Target, a DUF6894 family protein from an unclassified Methylobacterium: MRYFFDVHAGSLSDWDDVGIFVKDLDDAVSHATYMLAVVLGDIDRLGGDRHAVIMIRDSSGIPIATVKGHGREEPRVIFSLRR

Starting nanobody (VHH), numbered sequentially along its chain: QVQLQESGGGLVQAGGSLRLSCAASGSIYRILSAGWYRQAPGKQREFVAISLGSLTKYAGSVKGRFTISRDNAKNTVYLQMNSLEPEDTAVYYCNVAMPFREYWGQGTQVTVSA

This is the structural model for those sequences.
């Protein structure tokens, strides 16, 4: 299934216009978790606050989950099962 | 897979300029961040510059002289090097972080003569 992965960190907003095929939503979350680790590491190198969010959008471009990182805490996954 | 090809190195007199290029080819989904590192003979590889989106940082020794930039349409990362000094002599490596892994170029030699 194709998912889109947007990166948000401080003033950075990097929208995914391409997307990537992964097996399922669990695999998409694992991918986003790796991306988050890379982004947080780069923020450390840049001297910024260690805070970032990866937004996962489905094939229609609709947000379905987010993976949030703050400091050295374990990443937090939030599913957008809504209203 | 992804391959990185650096170019633009060479021999230049002190005070001169060079522009390094690092072209990514293959199955490229997306570049998260890109950077340049350098290694002089007998020394450890050292950080030169990094780009994370629009955010950039430089090593103190090159700040104001070097500029990192990216052309995402061409999947290419650049390092513009101005006011070169003999101490800038090194093999320069590009590093590109993508969603599942990072990649390194093979390196390009920069030699600055007095």
């Amino acid at each position: 299934m194709r998912y889109f992965f947007d990166v948000h960190a401080g003033s950075l907003s990097d929208w995914d216009d391409v997307g990537i095929f992964v097996k399922d939503l669990d695999d998409a979350v694992s991918h986003a978790t790796y991306m988050l680790a890379v982004v947080l590491g780069d923020i450390d190198r840049l001297g910024g606050d260690r805070h970032a969010v990866i937004m996962i959008r489905d094939s229609s471009g609709i947000p379905i989950a987010t993976v949030k990182g703050h400091g050295r805490e374990e990443p937090r996954v939030i599913f957008s099962l809504r209203r | 897979q992804v391959q990185l090809q650096e170019s633009g190195g060479g021999l230049v007199q002190a005070g001169g300029s060079l522009r390094l290029s690092c072209a990514a080819s293959g199955s490229i989904y997306r570049i998260l961040s890109a950077g340049w590192y350098r290694q002089a003979p007998g020394k450890q590889r050292e950080f030169v510059a990094i780009s994370l989106g629009s955010l950039t940082k430089y090593a103190g020794s090159v700040k104001g002289r070097f500029t990192i930039s990216r052309d995402n349409a061409k999947n290419t990362v650049y390092l513009q090097m101005n006011s070169l000094e003999p101490e800038d002599t090194a093999v320069y490596y590009c590093n590109v972080a993508m969603p599942f892994r990072e990649y390194w170029g093979q390196g390009t030699q920069v030699t600055v003569s007095a």

The site combined a helical surface of the target, including Asp27, His31, Tyr34, Met35, Val38, Asp42, Arg45 and Leu46, with strand residues such as Leu12, Asp14 and Ile20. At the start, the binder's CDR1 reached the target's Asp14, Asp16 and Met35, CDR2 covered the region around Leu46, and CDR3 lay against His31. All structures and effects on binding described here were computed, not measured. Each variant was built on, and compared with, the best design so far, called the incumbent.

F100W left predicted binding about level, so the starting design stayed. In CDR3, tryptophan rested against the target's Ile20 and His31 just as phenylalanine had. The binder's Leu55 gained contact with target Leu12, but the larger ring brought no evident advantage.

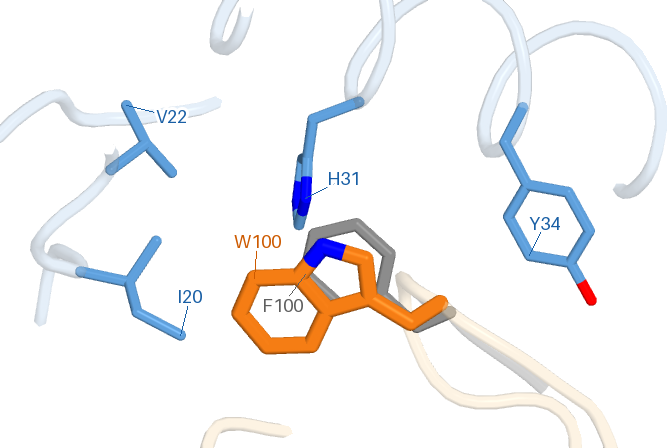
F100W near target Ile20, His31 and Tyr34, with the old side chain gray, the new one orange and target residues blue. In every panel, a dashed line is a polar contact in that particular model; the text follows the consensus of the predictions, so the two can differ.

T56L made no appreciable difference in the prediction and was not kept. Both threonine and leucine only grazed the target's Leu46, suggesting that this CDR2 position was too peripheral for added hydrophobicity to help.

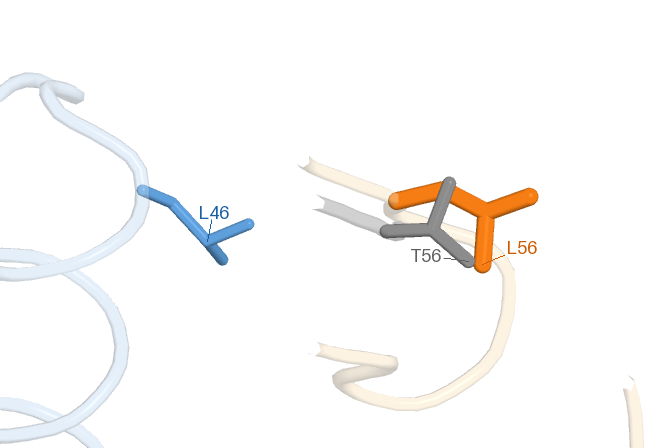
T56L beside target Leu46.

F100K was predicted to boost binding and became the incumbent. Where phenylalanine had met the target's Ile20 and His31, lysine lay against Tyr34, a contact its long aliphatic stem suits. Elsewhere, binder Tyr29 reached target His31, binder Pro99 made a backbone hydrogen bond with target Met35, and binder Glu102 formed a salt bridge with target Arg45. The benefit may have come partly from this wider resettling.

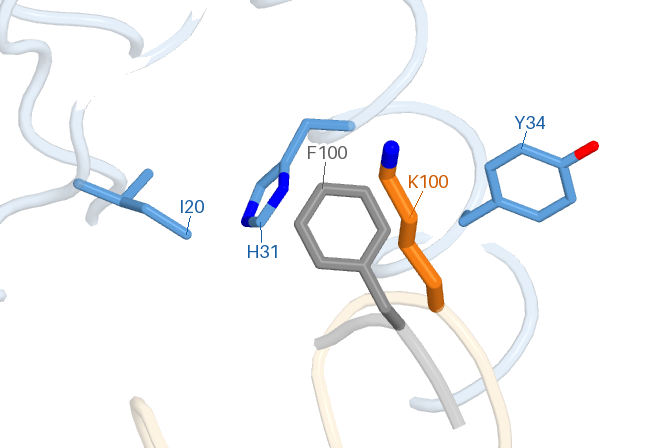
F100K with target Ile20, His31 and Tyr34.

Y29D came out behind in the prediction. In CDR1, Tyr29 had hydrogen-bonded to the target's Asp16 and covered Val18, Gly19, Ile20 and His31. The variant could not be placed reliably, but a short carboxylate would plausibly lose that coverage and repel Asp16.

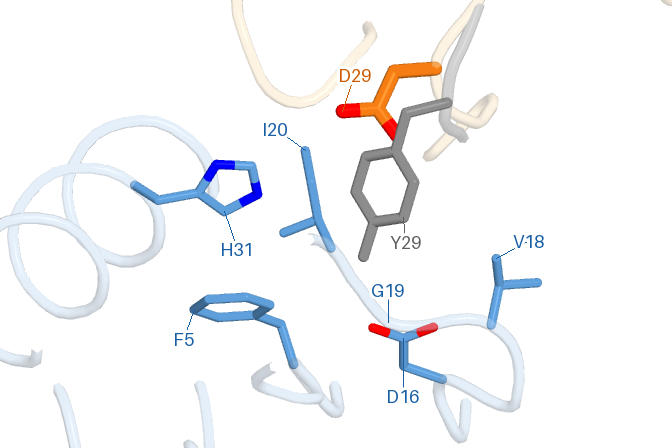
Y29D laid onto the earlier pose, near target Asp16, Val18 and Ile20.

K57Y was predicted to diminish binding. Lys57, in CDR2, had leaned on the target's Leu46 and hydrogen-bonded to its backbone. Tyrosine gave no dependable pose; perhaps its broad, rigid ring fitted poorly where a flexible chain had lain.

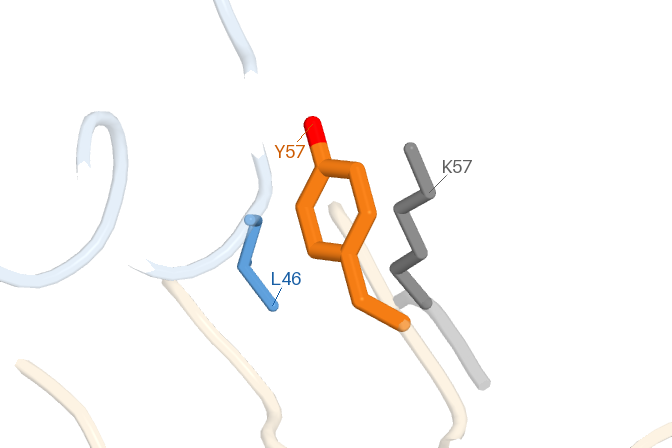
K57Y beside target Leu46.

Y29W+N95D+E102I fell behind in the prediction, with an uncertain pose. It altered the binder's tyrosine at target Asp16, an asparagine at the fringe of target Arg45, and the glutamate paired with that arginine. Isoleucine could not retain the salt bridge, but no single mutation could be blamed.

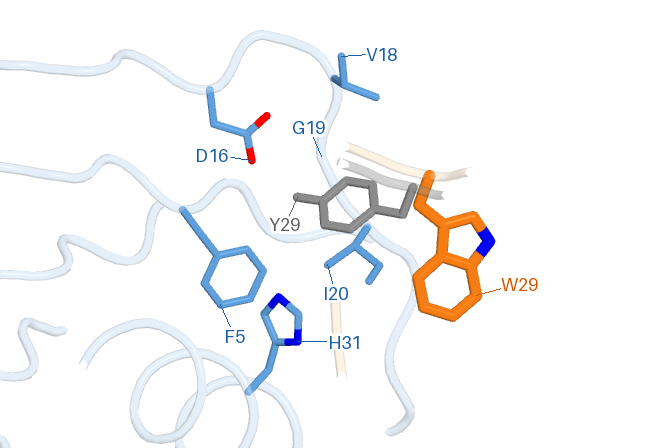
Y29W, from the triple variant, near target Asp16, Ile20 and His31.

Y29R also lowered predicted binding and yielded no reliable pose. Arginine might in principle have paired with the target's Asp16. With both charges faring worse, the likelier requirement was tyrosine's flat, uncharged ring against the patch around target Ile20.

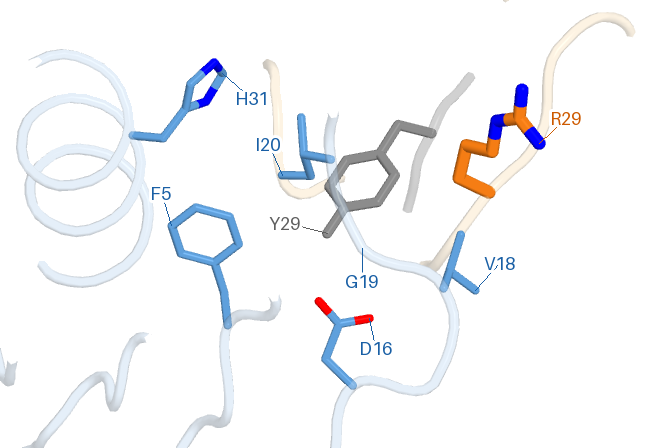
Y29R near target Asp16, Val18 and Ile20.

R30I came out far behind in the prediction. Arg30, in CDR1, had formed salt bridges with the target's Asp14 and Asp16 and hydrogen bonds to the backbone of Phe5 and Asp14. No convincing complex emerged, probably because isoleucine offered this acidic patch neither charge nor side-chain donors.

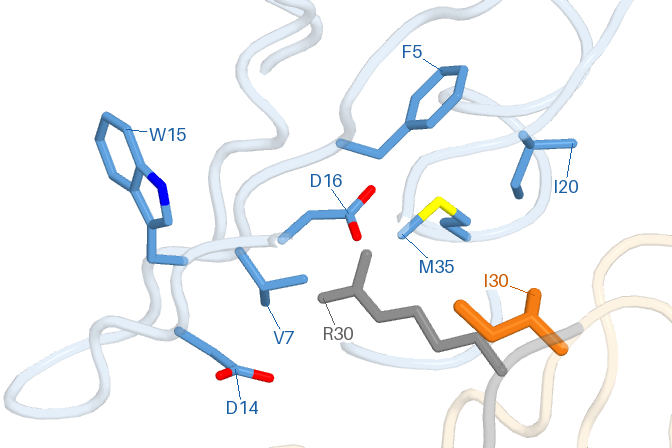
R30I facing target Phe5, Asp14 and Asp16.

K57I was predicted to boost binding greatly and joined F100K in the incumbent. Isoleucine gave up lysine's hydrogen bond but sat against the target's Asp42 as well as Leu46. Given the tyrosine result, a compact, branched hydrophobe seemed to suit this spot better than a ring.

The rest of the interface shifted too. The binder's Phe47 met target Arg45, its Leu52 met target Val39, and its Met98 made a backbone hydrogen bond to target Tyr34. Binder Tyr29 meanwhile let go of target Asp16, Val18 and Gly19.

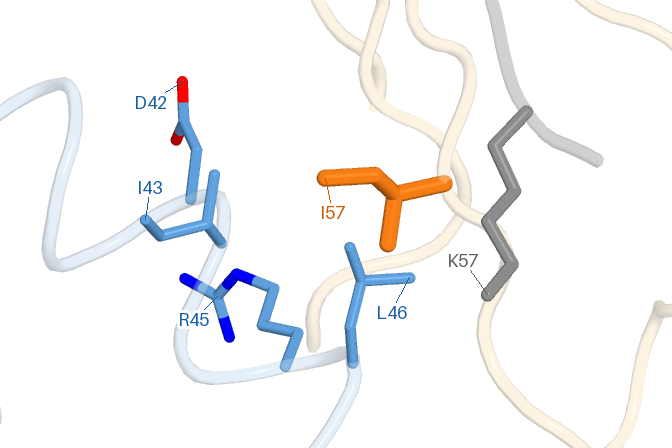
K57I with target Asp42, Arg45 and Leu46.

M98L+P99G+K100R sharply diminished predicted binding. In the incumbent's CDR3, Met98 had bonded to target Tyr34, Pro99 had rested on target Met35, and Lys100 now lay against target Ile20 and His31, hydrogen-bonding to the backbone of Phe21. The variant had no trustworthy pose, and the contributions of its mutations could not be separated.

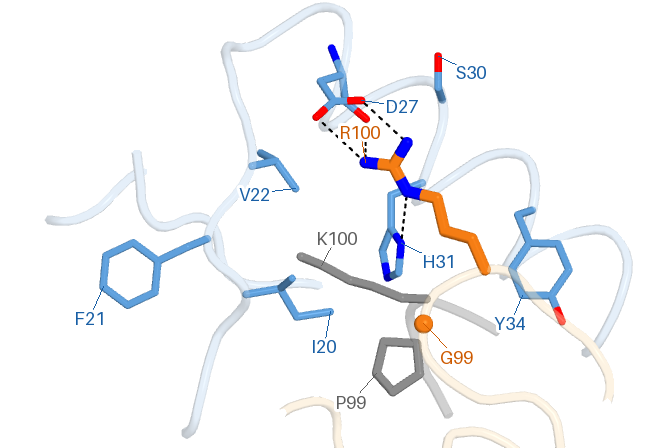
K100R and P99G, from the triple variant, near target Ile20, Phe21, His31 and Tyr34.

P99G alone landed far behind in the prediction, again without a settled pose. Glycine removed the ring that had touched the target's Met35 and would have loosened the backbone. In this version of the loop, proline apparently supplied needed packing or rigidity.

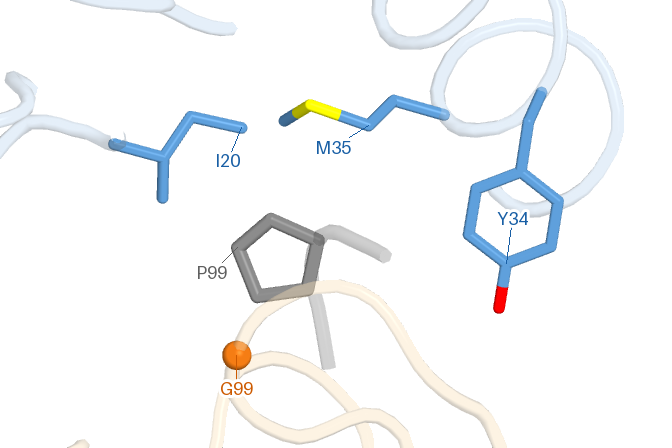
P99G laid onto the earlier pose, near target Tyr34 and Met35.

S54P was predicted to diminish binding, although proline made fuller contact with the target's Leu12 than serine had. The contacts did not explain the loss; proline may have constrained the CDR2 turn unfavorably.

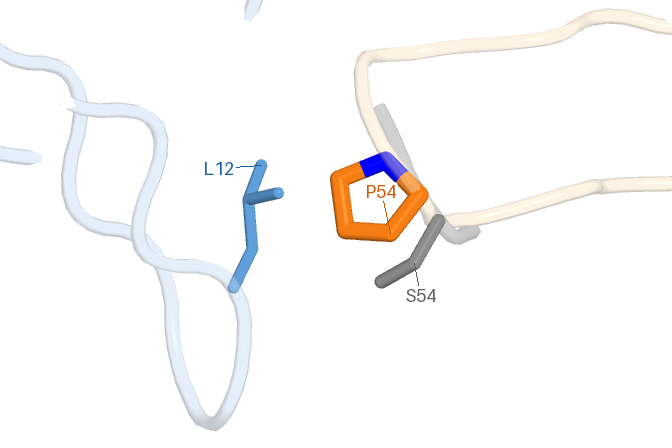
S54P beside target Leu12.

R101I caused a large drop in predicted binding and left the pose uncertain. Arg101 had only brushed the target's Tyr34, so direct contact hardly accounted for this. It may have supported the shape of CDR3 or contributed useful charge.

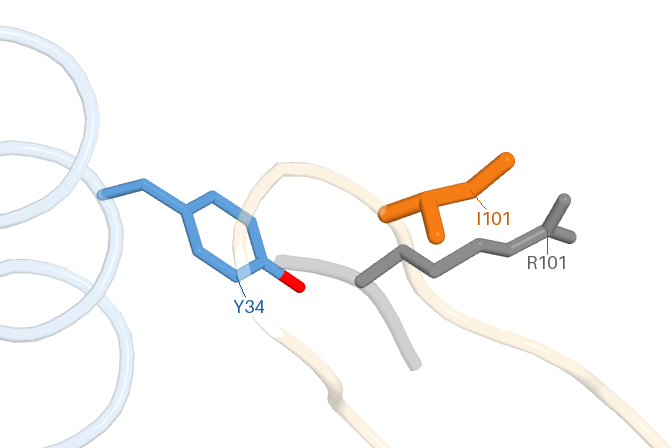
R101I near target Tyr34.

S33K+I50R+L55Y came out far behind in the prediction. The binder's Ser33 had hydrogen-bonded to target Asp42, Ile50 had lain against target Asp42 and Arg45, and Leu55 had skimmed target Ile43 and Leu46. No credible pose remained. The larger side chains may together have crowded the helix, with the new arginine also facing a like charge in target Arg45.

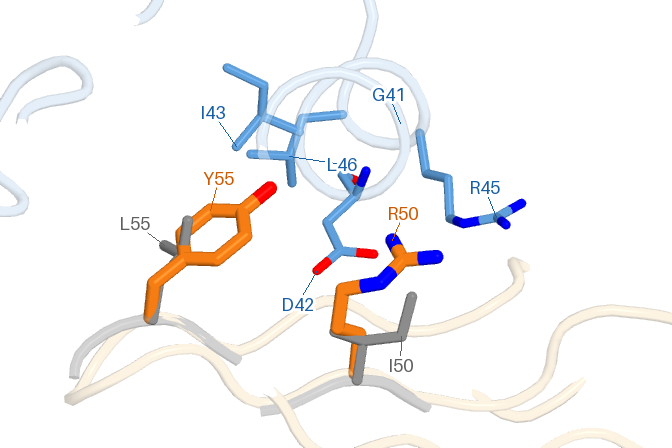
L55Y and I50R, from the triple variant, laid onto the earlier pose near target Asp42, Arg45 and Leu46.

L32E was predicted to diminish binding severely. Leu32, in CDR1, had nestled against the target's Met35 and Val38. The variant could not be positioned with confidence, consistent with the cost of burying a carboxylate against nonpolar side chains.

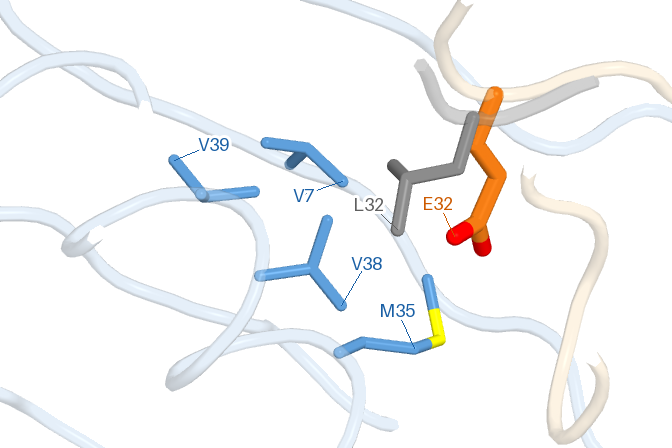
L32E laid onto the earlier pose, against target Met35 and Val38.

R30Y+I50R+E102F trailed by a wide margin in the prediction and had no clear pose. It removed the binder's salt bridges to target Asp14 and Asp16, put a charge beside target Arg45, and replaced Glu102, which by then made a backbone hydrogen bond to target Tyr34. Losing Arg30 was a plausible cause, given R30I, but was not isolated here.

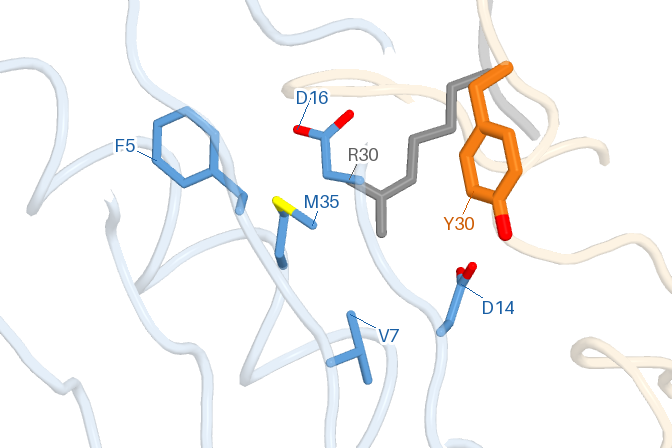
R30Y, from the triple variant, laid onto the earlier pose near target Phe5, Asp14 and Asp16.

P99G+K100R+E102D came out ahead in the prediction and became the incumbent. Arg100 left lysine's contacts with the target's Ile20 and Phe21, formed a salt bridge with Asp27, hydrogen-bonded to its backbone and to His31, and lay along Ser30 and His31. Gly99 only grazed target His31 and Tyr34, while Asp102 kept the backbone bond to Tyr34. The binder's Arg30 and Met98 lost their hydrogen bonds to target Phe5 and Tyr34, respectively.

Context mattered, since P99G had fared badly both alone and with M98L+K100R. Glycine may have let arginine reach the target's Asp27, but that apparently paid off only with Asp102 present, Met98 retained, or both. The credit belonged to the combination.

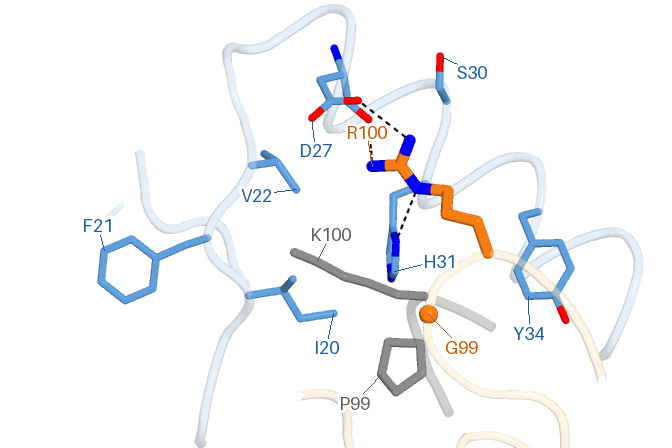
K100R and P99G, from the variant with E102D, near target Asp27, Ser30, His31 and Tyr34.

R100S was predicted to diminish binding steeply, and no firm pose was found. Serine lacked the reach and charge to reproduce arginine's interactions with the target's Asp27 and His31, which supported the inference that Arg100 anchored the remodelled loop.

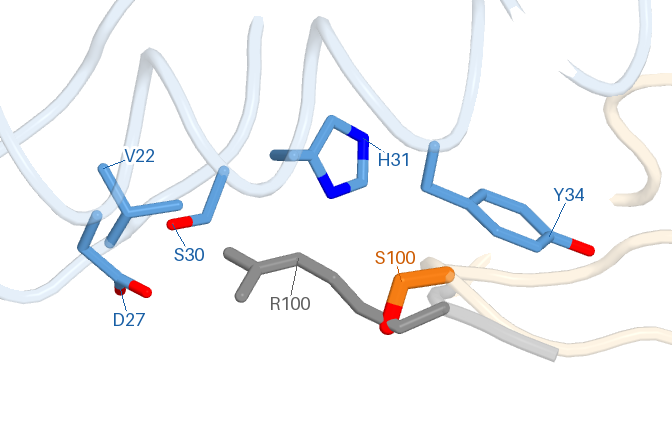
R100S laid onto the earlier pose, near target Asp27, Ser30 and His31.

The best design overall carried K57I+P99G+F100R+E102D. It came out far ahead of the start in the prediction, with a confidently modelled interface.

Final sequence: QVQLQESGGGLVQAGGSLRLSCAASGSIYRILSAGWYRQAPGKQREFVAISLGSLTIYAGSVKGRFTISRDNAKNTVYLQMNSLEPEDTAVYYCNVAMGRRDYWGQGTQVTVSA

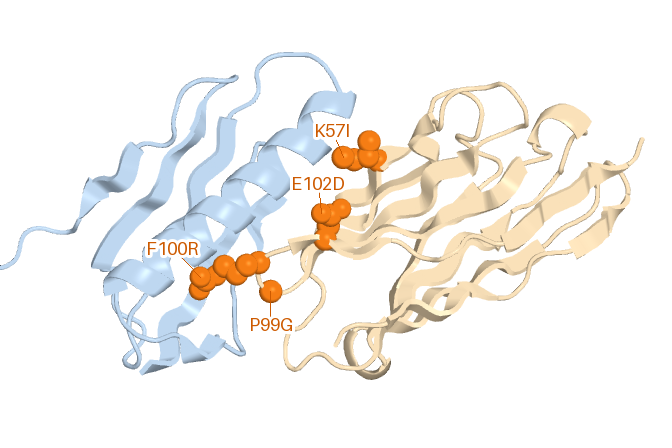
The final complex, with the target pale blue, the binder pale orange and side chains differing from the start as orange spheres.

For this target, the predictions favored nonpolar packing along the helical surface: binder Leu32 on target Met35 and Val38, Ala97 on Val38, Leu52 on Leu12 and Val39, Phe47 and Ile50 on Arg45, and a compact Ile57 on Asp42 and Leu46. They also favored keeping binder Tyr29 against target Ile20. Polar contacts came from binder Ser33 to target Asp42, backbone bonds from binder Arg101 and Asp102 to target Tyr34, and a long, positive side chain at binder position 100, best as arginine reaching target Asp27 in the loop with Gly99 and Asp102. Binder Arg30 was favored too, although its earlier salt bridges were not among the final model's contacts.

In the binder, the predictions argued against charge at 29, glutamate at 32, proline at 54, tyrosine at 57, isoleucine at 30 or 101, serine at 100, and glycine at 99 without its accompanying loop changes.